Nanobody design against a YhcH/YjgK/YiaL family protein

The target is a YhcH/YjgK/YiaL family protein from Gammaproteobacteria, with the sequence: MIAGNLDTLKLATLPDALWAILSAPGMSLAELNALPEGRYQPEGAEWFYNIGTVNTAPRATRHTEFHSNYLDIQLILEGEEIIGYGLNDVHGQPATERKPDLYILDNPEVPHQIHLRAGDFVTFYPGEAHQALCAINDNPAPVKKAVFKIPVTLL

The starting nanobody, numbered sequentially along its chain, is: QVQLVESGGGSVQAGGSLRLSCAASGRDFSKYNFAWFRQAPGKERENVAVILGRDGSTYYAESVKGRFTISRDNAKNTVYLQMNSLKPEDTAVYYCAANPPKQSGIDDPEFVPYWGQGTQVTVSS

Structure prediction before any mutation:
Amino acid sequence: MIAGNLDTLKLATLPDALWAILSAPGMSLAELNALPEGRYQPEGAEWFYNIGTVNTAPRATRHTEFHSNYLDIQLILEGEEIIGYGLNDVHGQPATERKPDLYILDNPEVPHQIHLRAGDFVTFYPGEAHQALCAINDNPAPVKKAVFKIPVTLL
Amino acid sequence: QVQLVESGGGSVQAGGSLRLSCAASGRDFSKYNFAWFRQAPGKERENVAVILGRDGSTYYAESVKGRFTISRDNAKNTVYLQMNSLKPEDTAVYYCAANPPKQSGIDDPEFVPYWGQGTQVTVSS
């Protein structure tokens, strides 16, 4: 799990593959916000990203998930989000695969949280549990995000 | 396995009240999380209210806070939505929803396994 901000990207000390993605032309906060919502995949890339607006919800109502094959970069474009997270690898804990490469944990333990605002990002490696779209003060609000999916084979 | 049947919908003038009921059948419903969702024409289904099985905590969409109340009666296996001070914007089909307590996610329709068939609420000016 790595957290940072696009305006101070070098402070995040990203692995080279992730640095190349977020430092590329067109990846500023203003440029990403100018794009229509939808799915984007540069020509020849095995990674892709989705830009969309979703609503946050009270943390107690949110599921906790992990992935096995993809790294997530979750980047806030507008609004705010709390993400609950744990620091342990949760592979092998009781879970249900609800979609390809999306596992929902039974009785999750995510003791930490991070509050993200526009330009902030966080990475979740395979096996890193995260409880996304948690509302500020349990008060639902829209948040616009760019979510990157990077195959672990690129790292 | 849970089956859910909504009732109590209808037409009402703005400022009026309605009480929706959701009759639940199946085992261990007292431990289930329940929610009300609504879907207006041309819009996506949205969460309106939640009641958690573990501690009875309730949560509401901002648009209905102070006007709507979710409650449950374990003796009758029924969940209620009391809707007061109704506005034309509350016009929608209202759905009862449930999931078991071991996995949260009752706010997100993609992660909810049990749904009723819906009941229409129409609020006229």

All structures and outcomes here are model predictions, and none comes from an experiment.

The first trial makes K102N in CDR3, and the binder bearing it is predicted to fall far short of the reference, the best design so far, which is here the starting nanobody. The lysine rests against target D106, whereas the asparagine variant cannot be placed reliably on the target. Lysine's reach or positive charge may matter beside that acidic residue.

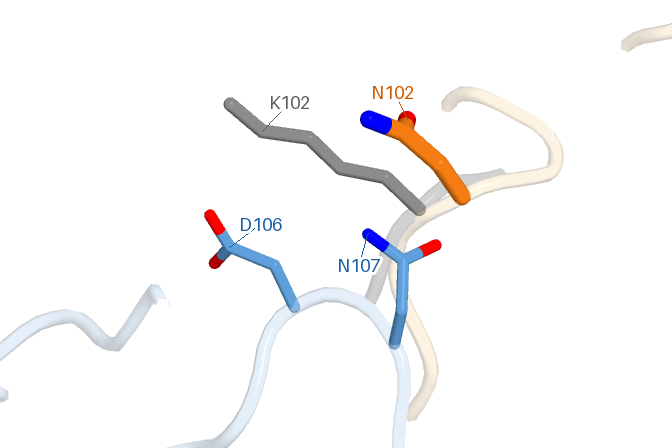
K102N near target D106 and N107, with the old side chain gray, the new one orange and target residues blue. Throughout, dashed lines are the polar contacts of just the one model drawn; the text goes by what most predictions agree on, which may be fewer bonds.

The next trial pairs G105A with D108S in CDR3, and the predicted consequence for complex formation is a large loss. Binder G105 makes a backbone-to-backbone hydrogen bond with target T61, and binder D108 forms a salt bridge with target R62. The variant has no dependable binding mode. An added methyl could strain the loop, and serine gives up the charge, but the effects cannot be separated.

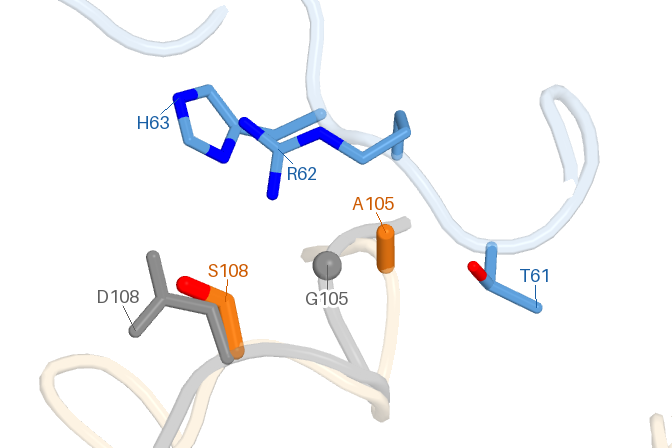
G105A and D108S, overlaid on the earlier pose, with target T61, R62 and H63.

Once K102G is introduced, the nanobody is predicted to bind much more weakly. The side chain that touched target D106 is gone, and the pose is again uncertain. Failure with both asparagine and glycine suggests that lysine contributes more than its modest contact implies.

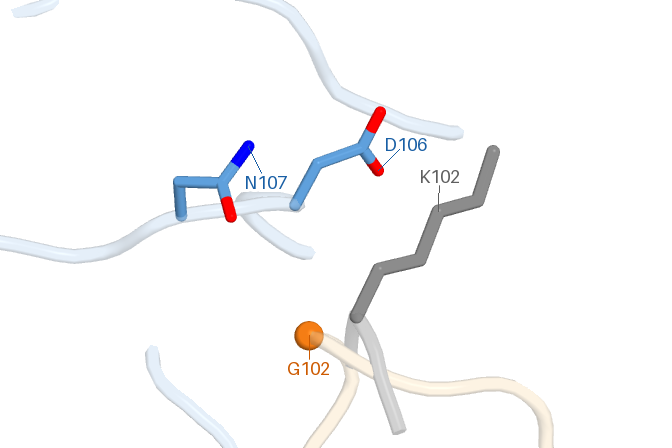
K102G beside target D106 and N107.

Given Y59F in CDR2 and S104G in CDR3, the model expects improved binding, and this variant becomes the reference. Binder F59 keeps the tyrosine's contacts with target P58, A60 and T61 and adds D138, so the ring seems sufficient without its hydroxyl. Binder G104 gives up serine's hydrogen bond to the target A60 backbone and only grazes T61, R62 and H63. Either change could account for the gain.

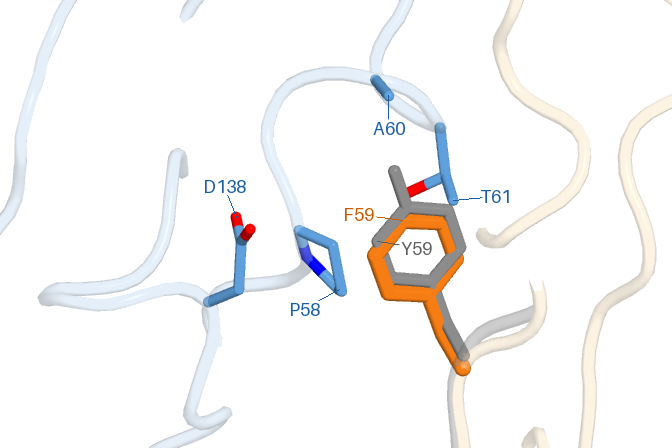
Y59F among target P58, A60, T61 and D138.

Once I106Y is made in CDR3, the predicted interaction is severely undermined. The binder's isoleucine lies against target T61 while their backbones share a hydrogen bond. With tyrosine, no trustworthy complex emerges, perhaps because the larger ring cannot fit at such close range.

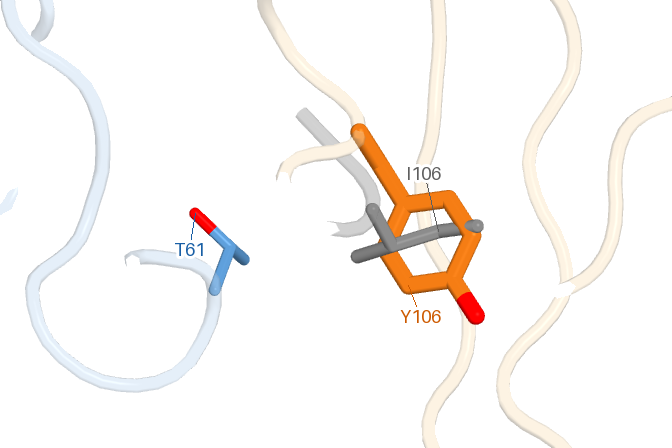
I106Y, overlaid on the earlier pose, beside target T61.

The binder bearing G104Y is expected to perform far worse than the reference. The tyrosine leans on target R62, H63 and P108, where glycine made little contact. However, neighboring binder Q103 loses its hydrogen bonds to target T96 and D106 and its contact with I104. The bulk appears to gain local contact at the cost of displacing its neighbor.

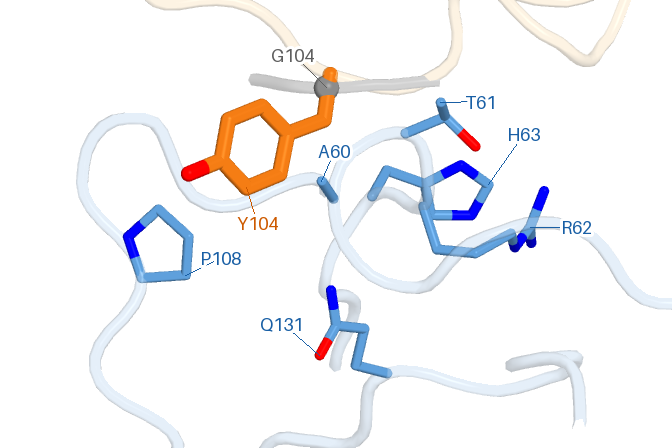
G104Y with target A60, T61, R62, H63, P108 and Q131.

The following trial combines D107G and D108H in CDR3, for a large predicted loss in complex formation. Both binder aspartates form salt bridges with target R62, and D107 also contacts A57 and hydrogen-bonds to T61. The variant finds no convincing pose, plausibly because this stretch no longer has an acid to meet the arginine.

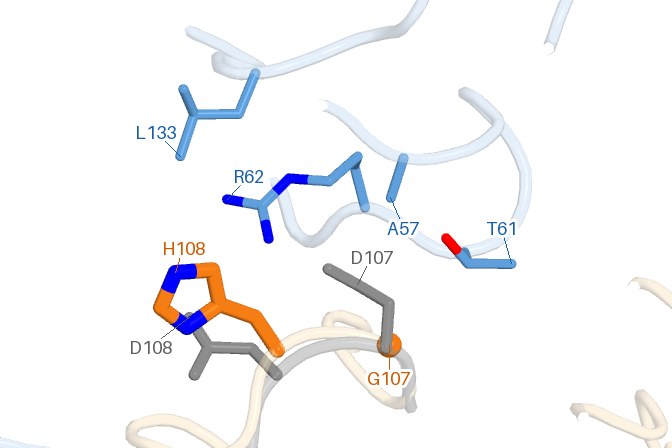
D107G and D108H with target A57, T61, R62 and L133.

With K102Y and D107V, the nanobody becomes a much weaker binder in the model. Tyrosine, like the lysine in this reference, only brushes the target loop around D106. Valine still touches target T61 but loses the aspartate's hydrogen bond to it, the A57 contact and the R62 salt bridge. Binder Q103 also loses its bond to target T96. The missing salt bridge is a likely cause, though the lysine replacement may contribute.

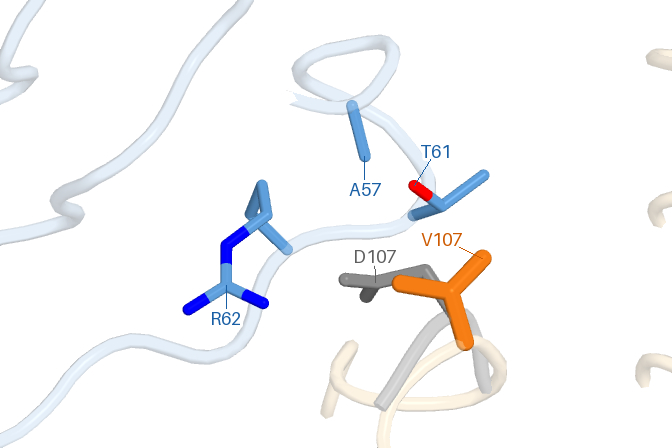
D107V with target A57, T61 and R62.

Given Q103R and F111M in CDR3, binding is predicted to improve, and both are carried into the new reference. Binder R103 stays against target I104 but lacks glutamine's hydrogen bonds to T96 and D106. Binder M111 keeps the phenylalanine's contacts with target H63, R98 and I104, though not L102. Binder D107 also loses its hydrogen bond to target T61. These contacts do not explain the gain, and neither change is tested alone.

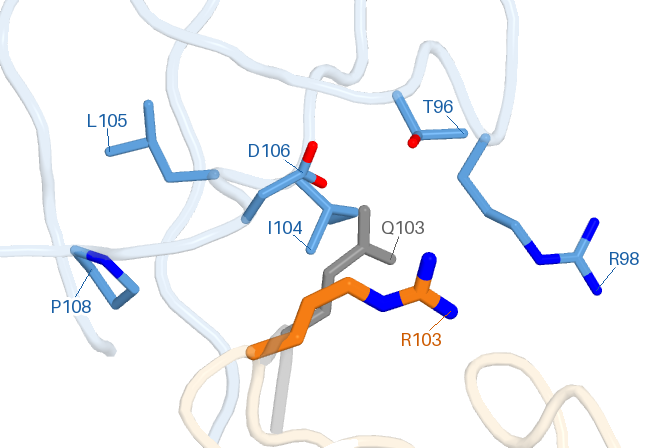
Q103R with target T96, R98, I104, L105, D106 and P108.

Making K102Y together with D108G greatly weakens the modelled interaction. In this reference, binder K102 only skims target D106, N107 and P108, and binder D108 only skims R62 and H63, yet the variant cannot be positioned with confidence. Such light contacts do not account for the loss, so these residues may help through loop shape or overall charge.

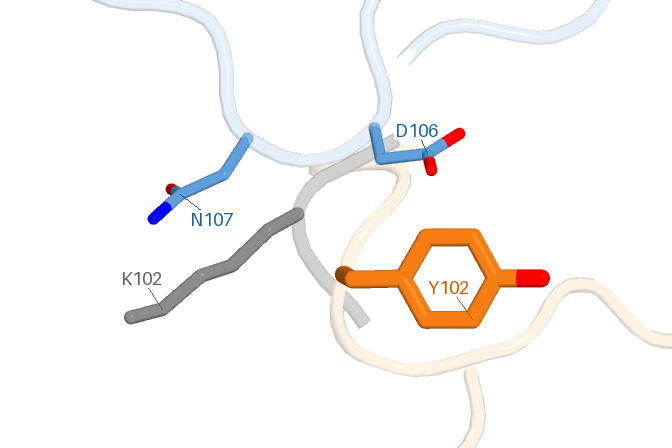
K102Y, overlaid on the earlier pose, near target D106 and N107.

The binder bearing P113D in CDR3 is predicted to outperform the reference and takes its place. The proline has no persistent contact with the target, while the aspartate forms a salt bridge with target R98. Because the change is made alone, the gain belongs to it, most likely through this charge pairing.

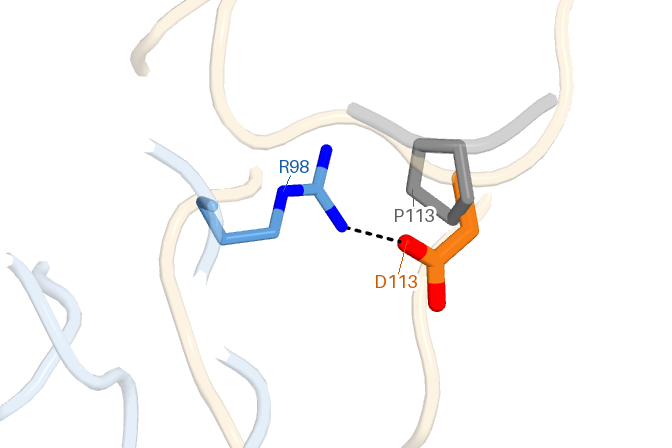
P113D beside target R98.

The next trial joins F59L with D108T, and the expected effect on complex formation is a large loss. Binder F59 sits against target P58, T61 and D138, while binder D108 lightly touches R62 and H63. The variant has no reliable pose. Leucine may cover the surface less well than a flat ring, but removing the aspartate could equally be responsible.

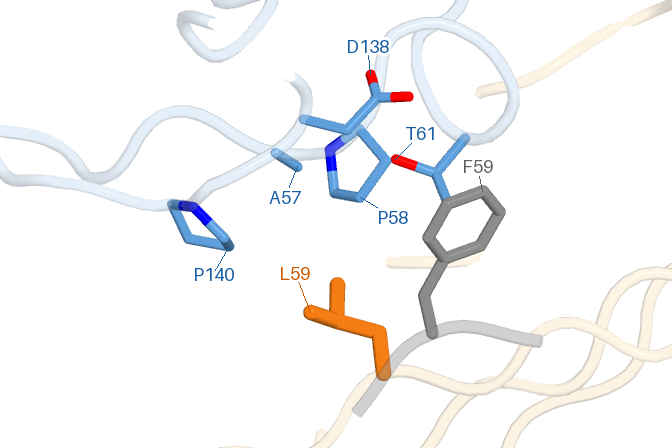
F59L with target A57, P58, T61, D138 and P140.

Once R103K and V112N are introduced in CDR3, the predicted binding is weaker. In the current reference, binder R103 lies against target I104 and D106 and shares a backbone hydrogen bond with D106. Lysine loses these contacts yet remains near the like charge of target R98. Binder N112 only grazes R98, losing the hydrogen bond made by the valine's backbone. Positive charge alone seems not to reproduce arginine's fit, although either change may cause the decline.

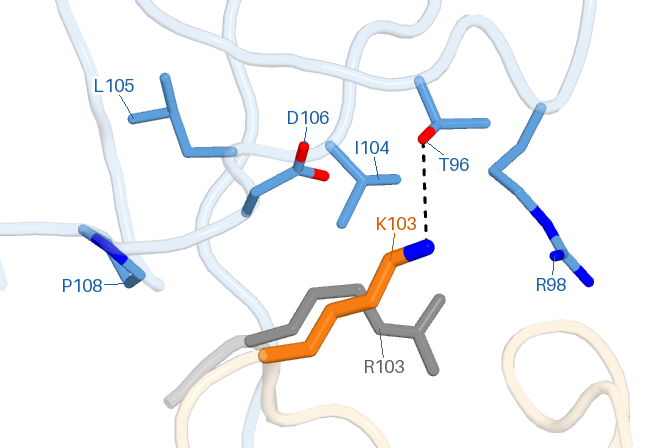
R103K with target T96, R98, I104, L105, D106 and P108.

Given K102D and R103T, the model expects diminished binding. Binder K102's contact with target N107 and binder R103's hold on I104 and D106 give way to glancing contacts. Binder L52 and F59 gain contact with target A60, and binder D107 regains its bond to T61. Meanwhile F59 leaves target D138, and the backbones of binder E110 and V112 lose their bonds to target R98. The binder appears to shift toward the target's short helix at the expense of its strand contacts.

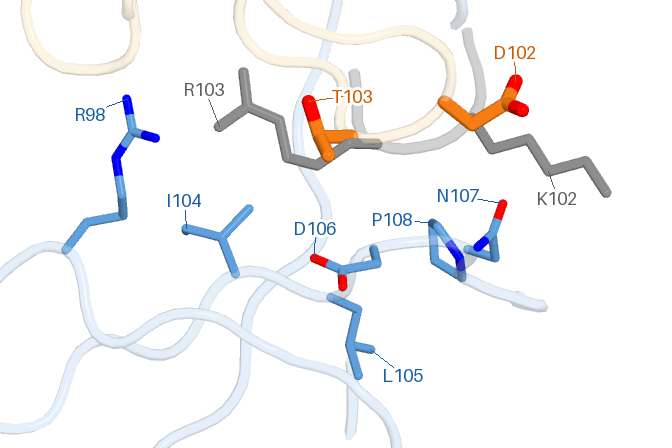
R103T and K102D with target R98, I104, L105, D106, N107 and P108.

Once F59V and G104R are made, the predicted interaction is badly undermined. Binder F59 had covered target P58, T61 and D138, and binder G104 had sat lightly by T61, R62 and H63. The variant yields no credible pose. Valine may be too small, while arginine adds bulk where tyrosine also fared poorly, along with positive charge near target R62.

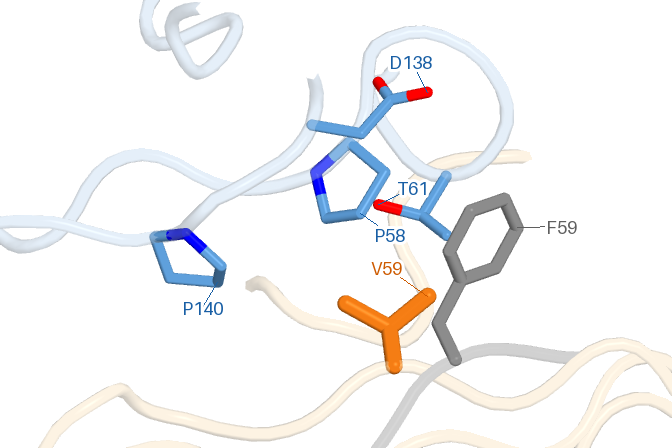
F59V with target P58, T61, D138 and P140.

The best design carries Y59F, Q103R, S104G, F111M and P113D. It has a confidently modelled interface and is predicted to bind far better than the starting nanobody. Its sequence is: QVQLVESGGGSVQAGGSLRLSCAASGRDFSKYNFAWFRQAPGKERENVAVILGRDGSTFYAESVKGRFTISRDNAKNTVYLQMNSLKPEDTAVYYCAANPPKRGGIDDPEMVDYWGQGTQVTVSS

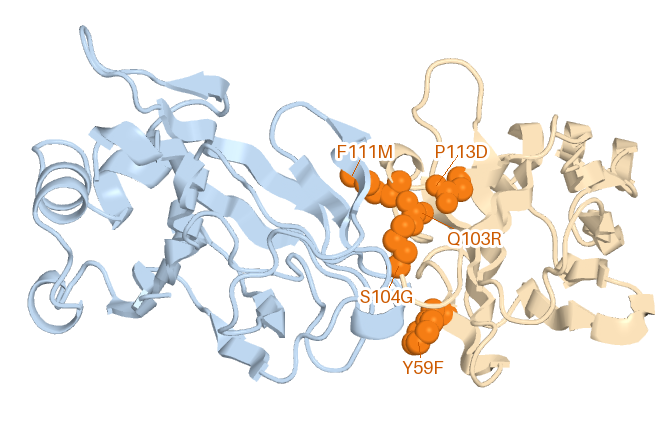
The final complex, with the target pale blue, the binder pale orange and side chains that differ from the start as orange spheres.

The predictions favor a binder that holds two parts of this target. Around target T61, they favor backbone hydrogen bonds from binder G105 and I106, with nonpolar contact from V50, I106 and an aromatic ring at 59. Binder D107 supplies an acid for target R62. Along the target's R98 to I104 stretch, they favor acids at binder 110 and 113 for K99 and R98 respectively, backbone bonds from E110 and V112 to R98, and a hydrophobic side chain such as methionine at 111. Arginine at binder 103 reaches target I104 and D106. The clearest single gain comes from the aspartate at 113.

The predictions disfavor bulk at binder 104 and 106, and every variant lacking lysine at 102 fares worse. Variants that replace G105, D107 or D108, or put an aliphatic residue at 59, also do poorly, though each carries another change, so those cautions are less certain.